# Mutations in a minibinder designed against a streptococcal DUF6630 protein

The target was a DUF6630 domain-containing protein from Streptococcus.

Target sequence: MRTSEIYLEIAPLLTSNQEILESLKVCFETPQTYFQEHADRYDERCIDAEDDEARLQWIGLADELLESGSFVELDWNTEKEDFLYELESLVVKYKLPLQEEWFKEDGDIPLWAQTLDQEWESRGFCLAAMDIDSDSYVLFPCQVRDLSSLITLSQKVNQRFDYAKNM

Starting binder sequence: SAERERLARRAQRYIFRLLRREFGESREPLTREELREVRAEIGPEVLAEISDDADVKAFGRELGARIIARVLRRRRR

This is the structural model for those sequences.
Amino acid sequence: MRTSEIYLEIAPLLTSNQEILESLKVCFETPQTYFQEHADRYDERCIDAEDDEARLQWIGLADELLESGSFVELDWNTEKEDFLYELESLVVKYKLPLQEEWFKEDGDIPLWAQTLDQEWESRGFCLAAMDIDSDSYVLFPCQVRDLSSLITLSQKVNQRFDYAKNM
Amino acid sequence: SAERERLARRAQRYIFRLLRREFGESREPLTREELREVRAEIGPEVLAEISDDADVKAFGRELGARIIARVLRRRRR
């Protein structure tokens, strides 16, 4: 299966927005064209046109979903209060509970993600992450069934989706 | 300055990407302990050395190479 075909299986698991899916089709099928249309996004990450197409495709996916509000990106040293604040809009969308008292004061994002996976287990949800080789975490709530598919598909393109607790 | 801070953030991201590539493609991946050490080192070292007019990639390659060498030295213990 071609790389672009694998990405076209990944994107619908992450969004149903047709405008975003059409933009991502350009990203996956013609990444140099997508780069020219979105150069500012890539420049913020110090990515040039000379970078390989795999990086252009993966980062384009991440940034589309970050800009649409489907993902959040948090620094590795984010405090608990900011973690909860940034996740609030995402958990409301899925009607997932989020209680401050669940989380240890001096934890970190992987530890807090482990707690969320435990609390959301009965609803079939977890906190997922997209590994973009950053010292930040790209995070999203995800059905466990969908994350299983995302993990398998991302391996086929030499990239990584995983549980946030495993980052 | 604001420009220096912007360049520093871009350099920090670029250096981290170089490290992940080096220790994911050519060598054993960074351990969680090594990641923690590197994360704590990159920011201050970038801020200490970067100029307002830096070529971020050239700067990042030079500083990144020093950090890579430091990680490898630690592994030899």

All structures and binding effects described here were predicted by computation, and none was measured.

## Binder helix 1 and its neighbouring helices

Trial 1 changed R to N at position 17, in helix 1 of the starting binder. R17 had hydrogen-bonded to the backbone of target R45 and C46 and rested against target R55, despite their like charges. The mutation was predicted to be severely damaging, and the variant could not be placed reliably on the target. Asparagine can also donate hydrogen bonds, but it was probably too short to reach that backbone.

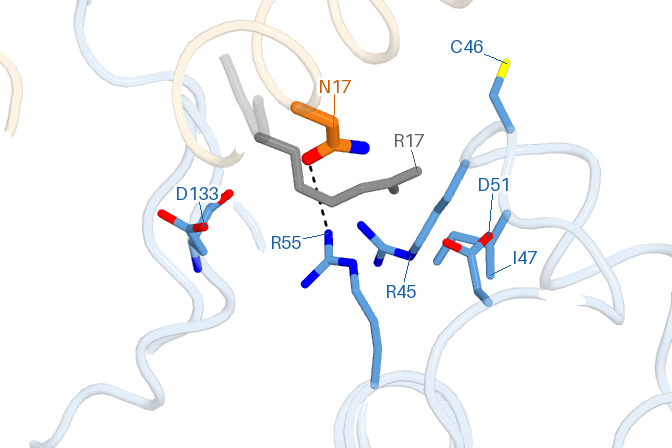
R to N at binder position 17 near target R45, C46 and R55, with the old side chain gray, the new one orange and target residues blue. Only one of the repeated predictions is pictured each time, with dashes for its possible hydrogen bonds; the text follows the consensus of the predictions, so the two can differ.

Trial 2 combined R to Y at position 10 with R to Y at position 39. Binder R10 had formed a salt bridge and a backbone hydrogen bond with target D43, while R39, in helix 2, lay against target W76 and D135. The double mutant underperformed the starting design in silico, and its binding mode was uncertain. Removing positive charge beside aspartates was a plausible cause, although the two effects could not be separated.

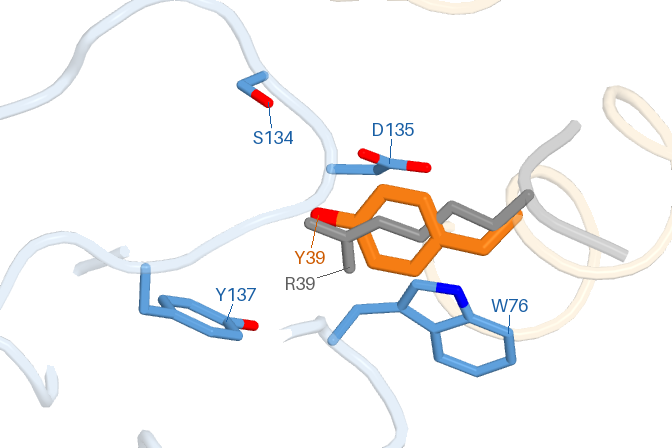
R to Y at binder position 39, with target W76, S134, D135 and Y137.

Trial 3 made a single change, R to H at position 10, replacing the arginine that held target D43. This variant fell far behind the starting design in silico and yielded no dependable model of the complex. Histidine is shorter and mostly uncharged at neutral pH, so it probably could not engage the side chain and backbone of D43 together.

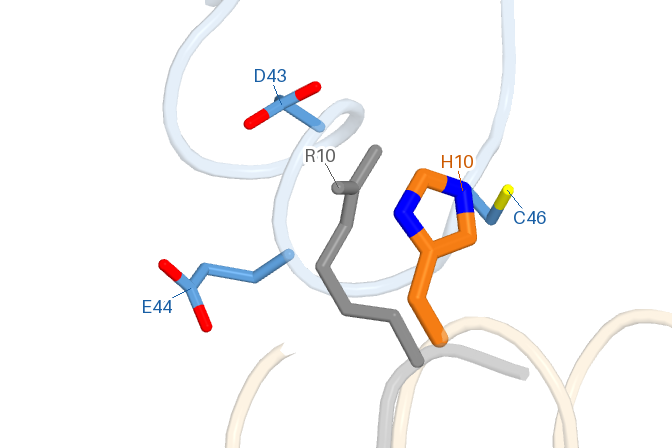
R to H at binder position 10, overlaid on the earlier design's pose, with target D43, E44 and C46.

In trial 4, the mutation was R to D at position 20. Binder R20 had formed salt bridges with target D131 and D133, though it also lay near target R160. The charge reversal was predicted to be damaging, and the binder's position became uncertain. Repulsion from the target aspartates likely outweighed any relief near R160.

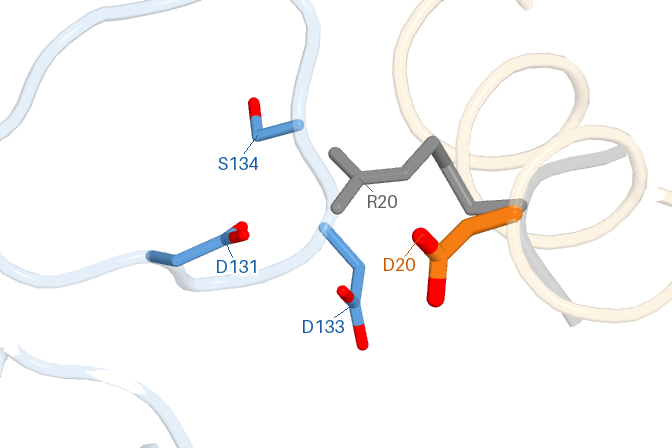
R to D at binder position 20, with target D131, D133 and S134.

Trial 5 paired F to R at position 16 with K to M at position 57. Binder F16 had covered the target loop at D133, S134 and D135. K57, in helix 3, had touched target C46 and formed salt bridges with D48 and D51. Together the mutations were predicted to be highly damaging, with no trustworthy bound arrangement. The lost aromatic surface, the lost lysine charge or both could have been responsible.

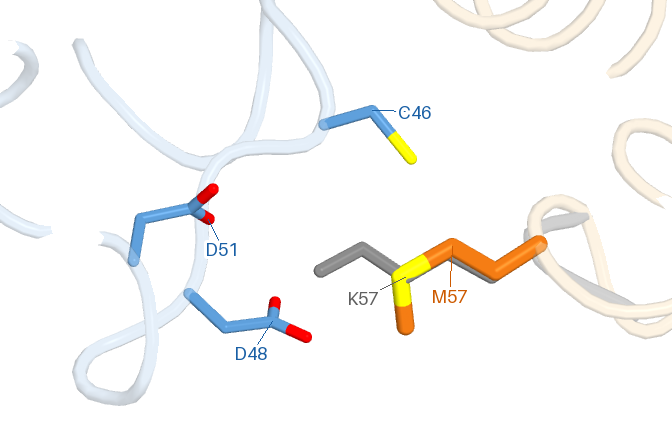
K to M at binder position 57, overlaid on the earlier design's pose, with target C46, D48 and D51.

## Along the length of binder helix 1

Trial 6 introduced G to I at position 24, where the glycine had made no lasting contact with the target. The variant outperformed the starting design in silico by a wide margin and became the current lead. I24 also stayed clear of the target. Elsewhere, binder R13 gained a salt bridge with target D75, and R17 stopped packing against target R55. Glycine is flexible and forms helices poorly, so isoleucine may have steadied helix 1, but the contacts did not establish this.

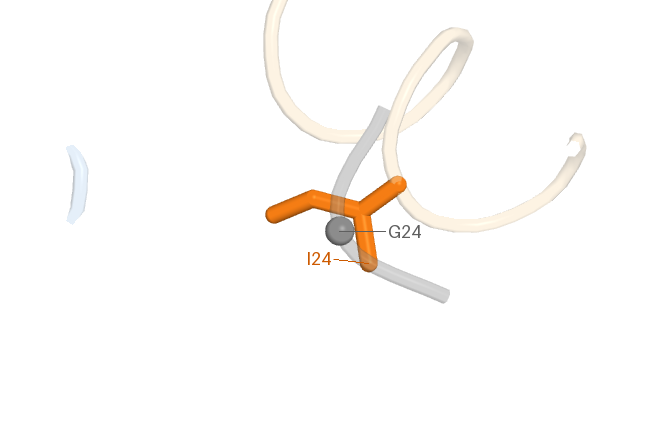
G to I at binder position 24, with no target residue close enough to be drawn.

Trial 7 tested F to A at position 16, whose ring lay on target S134 and D135 in the current lead. The truncation was predicted to be severely damaging, and no well-defined complex emerged. A methyl group presumably left much of the loop uncovered, suggesting that even this polar surface called for a large packing partner.

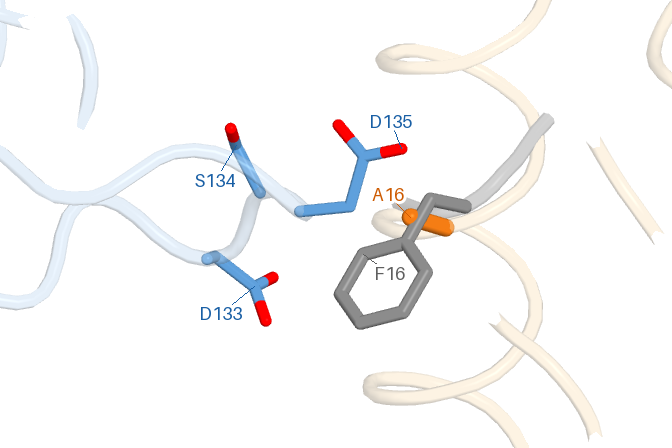
F to A at binder position 16, with target D133, S134 and D135.

Trial 8 changed R to H at position 17. In the current lead, this arginine hydrogen-bonded to the backbone of target R45 and C46, sat near R55 and leaned on D133. The variant underperformed in silico. H17 packed against target R55 and made a backbone-to-backbone hydrogen bond with D133, but the bonds to R45 and C46 were gone. Binder R21 also no longer lay close to R55. As with asparagine, a shorter side chain seemed unable to replace arginine's reach, even with less like-charge crowding.

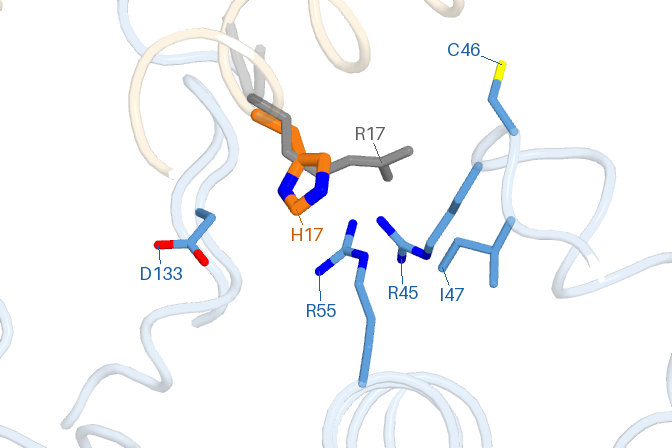
R to H at binder position 17, with target R45, C46, R55 and D133.

Trial 9 replaced R with Q at position 6, where the arginine had formed a salt bridge with target E44. The mutation was predicted to be tolerated, performing about as well as the current lead, but was not carried forward. Q6 hydrogen-bonded to the same glutamate, so a neutral polar partner appeared sufficient there.

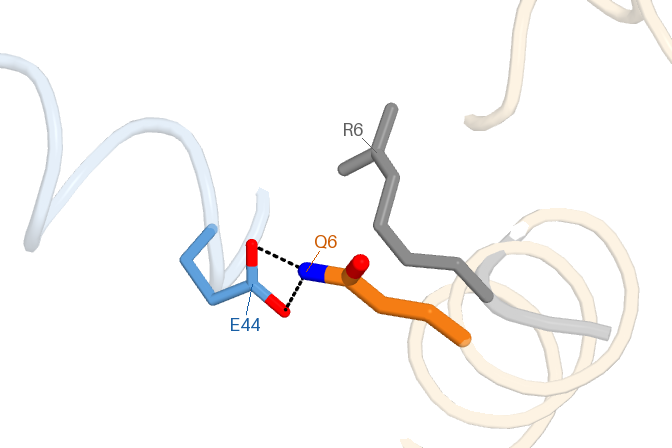
R to Q at binder position 6, with target E44.

Trial 10 combined R to N at position 9 with R to N at position 13. Binder R9 had paired with target D75, and R13 with E73 and D75 while lying near target R45. In silico, the double mutant underperformed the current lead badly and could not be positioned with confidence. Short, neutral side chains probably left these target acids without partners, though the share of each mutation was unknown.

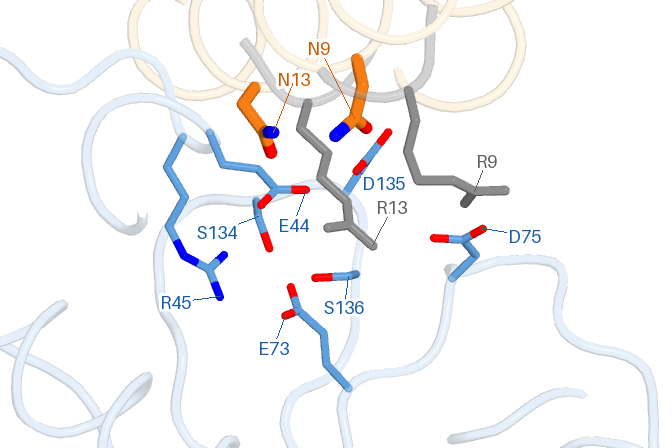
R to N at binder positions 9 and 13, with target E44, R45, E73 and D75.

## The target surface around W76 and D135

Trial 11 made the mutation R to W at position 39, where the binder's arginine had rested on target W76. It was predicted to be strongly damaging. W39 still packed against W76 and also touched target D135, so the contacts alone did not explain the decline. A rigid, uncharged ring may have suited this site beside an aspartate less well than a flexible, positive side chain.

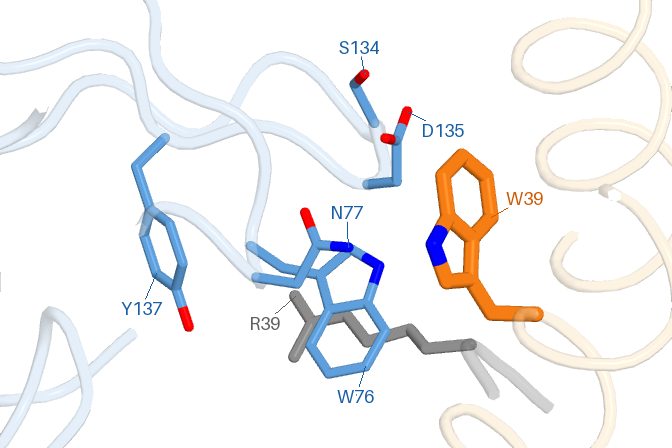
R to W at binder position 39, with target W76, N77, D135 and Y137.

Trial 12 joined R to M at position 39 with K to N at position 57. Binder R39 had contacted target W76, while K57 had touched target C46 and paired with D48. The variant did far worse than the current lead in silico. M39 lay against W76 and D135, but N57 only grazed C46 and lacked the salt bridge. Binder R13 lost its pairing with target E73 and D75, and R17 lost its bond to the C46 backbone. A new salt bridge from binder R36 to target D108 apparently did not compensate. These scattered changes suggested a shifted interface, attributable to neither mutation alone.

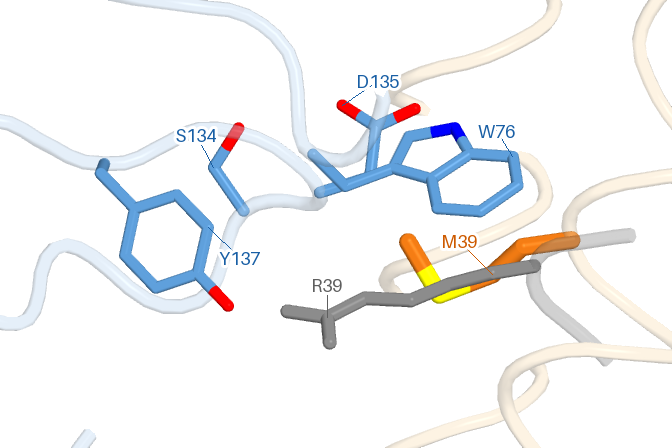
R to M at binder position 39, with target W76, S134, D135 and Y137.

In trial 13, the mutation was F to M at position 16, again replacing the ring over target S134 and D135. It was predicted to be damaging, though less so than alanine. M16 kept contact with D135 but not S134. Binder R20 stopped packing on target D133, while R39 gained a salt bridge with D135. Methionine likely supplied only part of the broad surface that phenylalanine offered the loop.

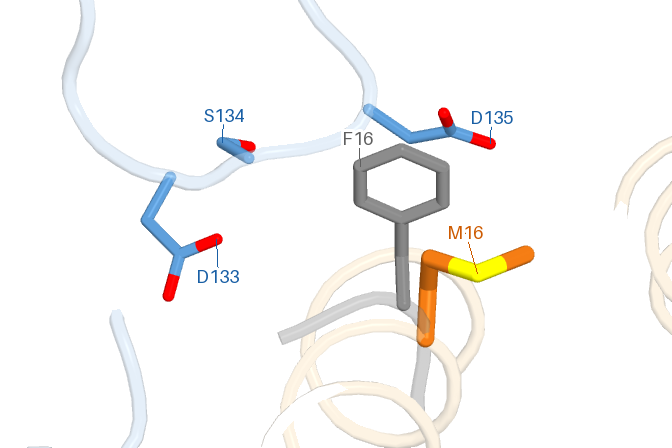
F to M at binder position 16, with target D133, S134 and D135.

Trial 14 changed Q to R at position 12, where the glutamine only brushed target D135 in the current lead. The mutation was predicted to be advantageous, and the variant became the current lead. R12 packed against D135 and formed salt bridges with it and with target D75. Nearby, binder R6 gained a salt bridge with target D43, R9 gained one with E44, and R10 came to rest on C46. Arginine's length and charge probably let it link the aspartates and settle this part of the helix.

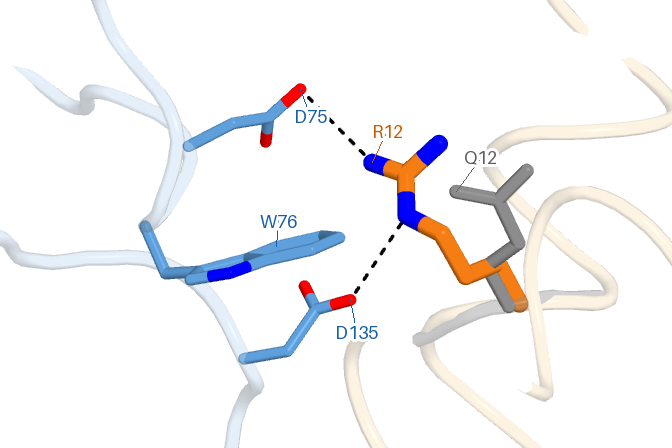
Q to R at binder position 12, with target D75, W76 and D135.

## Binder positions in helices 1 and 2

Trial 15 tested R to Q at position 21, where the binder's arginine sat close to the like charge of target R55. The mutation was predicted to be tolerated, with no clear gain, and was not kept. Q21 made only glancing contact with target R55 and D133. Any repulsion it removed was presumably small or offset by weaker attraction to the aspartate.

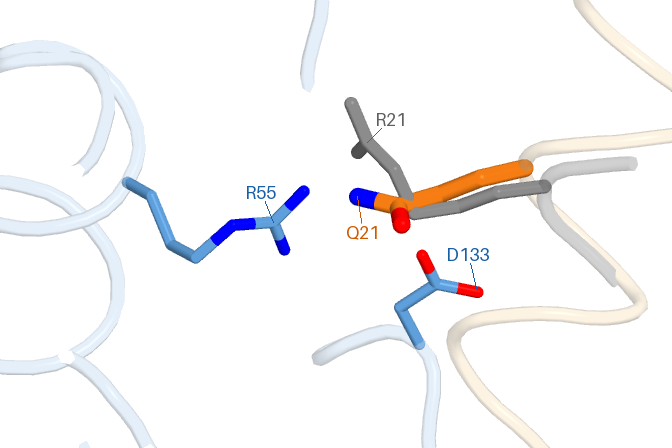
R to Q at binder position 21, with target R55 and D133.

Trial 16 paired S to N at position 26 with R to K at position 39. Binder S26 had no persistent target contact, and R39 lay against target W76. The variant outperformed the current lead in silico, and both mutations were kept. N26 remained off the interface, while K39 packed against W76 and D135. Tryptophan and methionine had touched the same residues, so retaining a positive charge may have mattered, but an indirect effect of N26 could not be excluded.

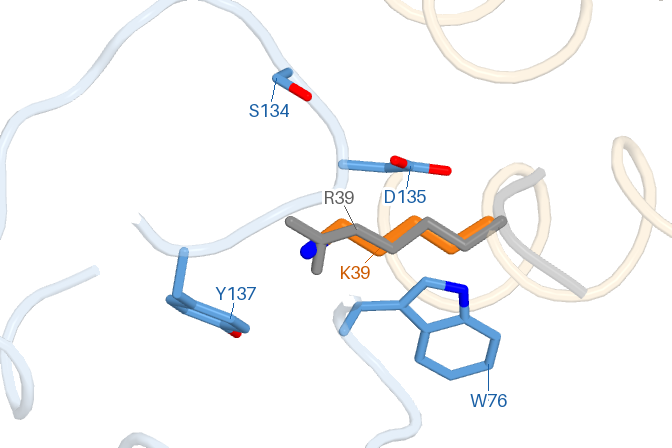
R to K at binder position 39, with target W76, S134, D135 and Y137.

## The resulting interface

The best design came from trial 16 and carried Q to R at position 12, G to I at position 24, S to N at position 26 and R to K at position 39. It far outperformed the starting design in silico, and its interface was modelled with confidence.

Final binder sequence: SAERERLARRARRYIFRLLRREFIENREPLTREELREVKAEIGPEVLAEISDDADVKAFGRELGARIIARVLRRRRR

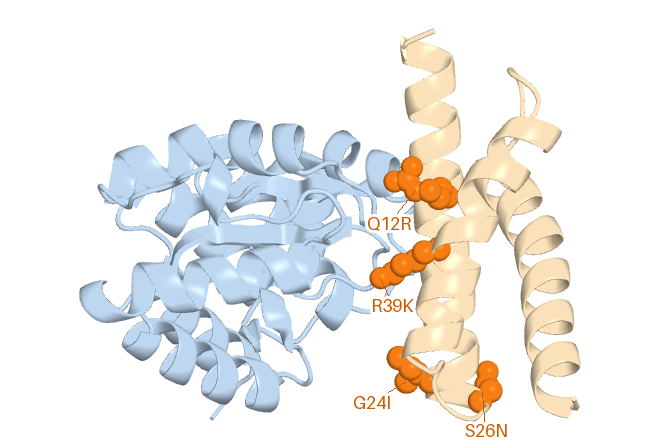
The whole final complex, with the target pale blue, the binder pale orange and side chains that differ from the start shown as orange spheres.

The predictions favored a binder helix presenting long, positive side chains to the target's acidic residues: R10 to D43, R12 to D75 and D135, and R20 to D131 and D133. They also favored arginine at position 17 for reaching the backbone of target R45 and C46, and phenylalanine at position 16 for covering the loop from D133 to D135. Isoleucine was strongly preferred to glycine at position 24, without touching the target.

Support for binder R9 near target E44, R13 at E73 and D75, K39 on W76 and K57 at C46 and D48 came only from paired mutations. Binder Y14 and V56 also packed on target C46, and A40 on W76, but went untested. Positions 6 and 21 each accepted glutamine. The predictions argued against shorter side chains at positions 10, 16 and 17, a negative charge at position 20 and tryptophan at position 39.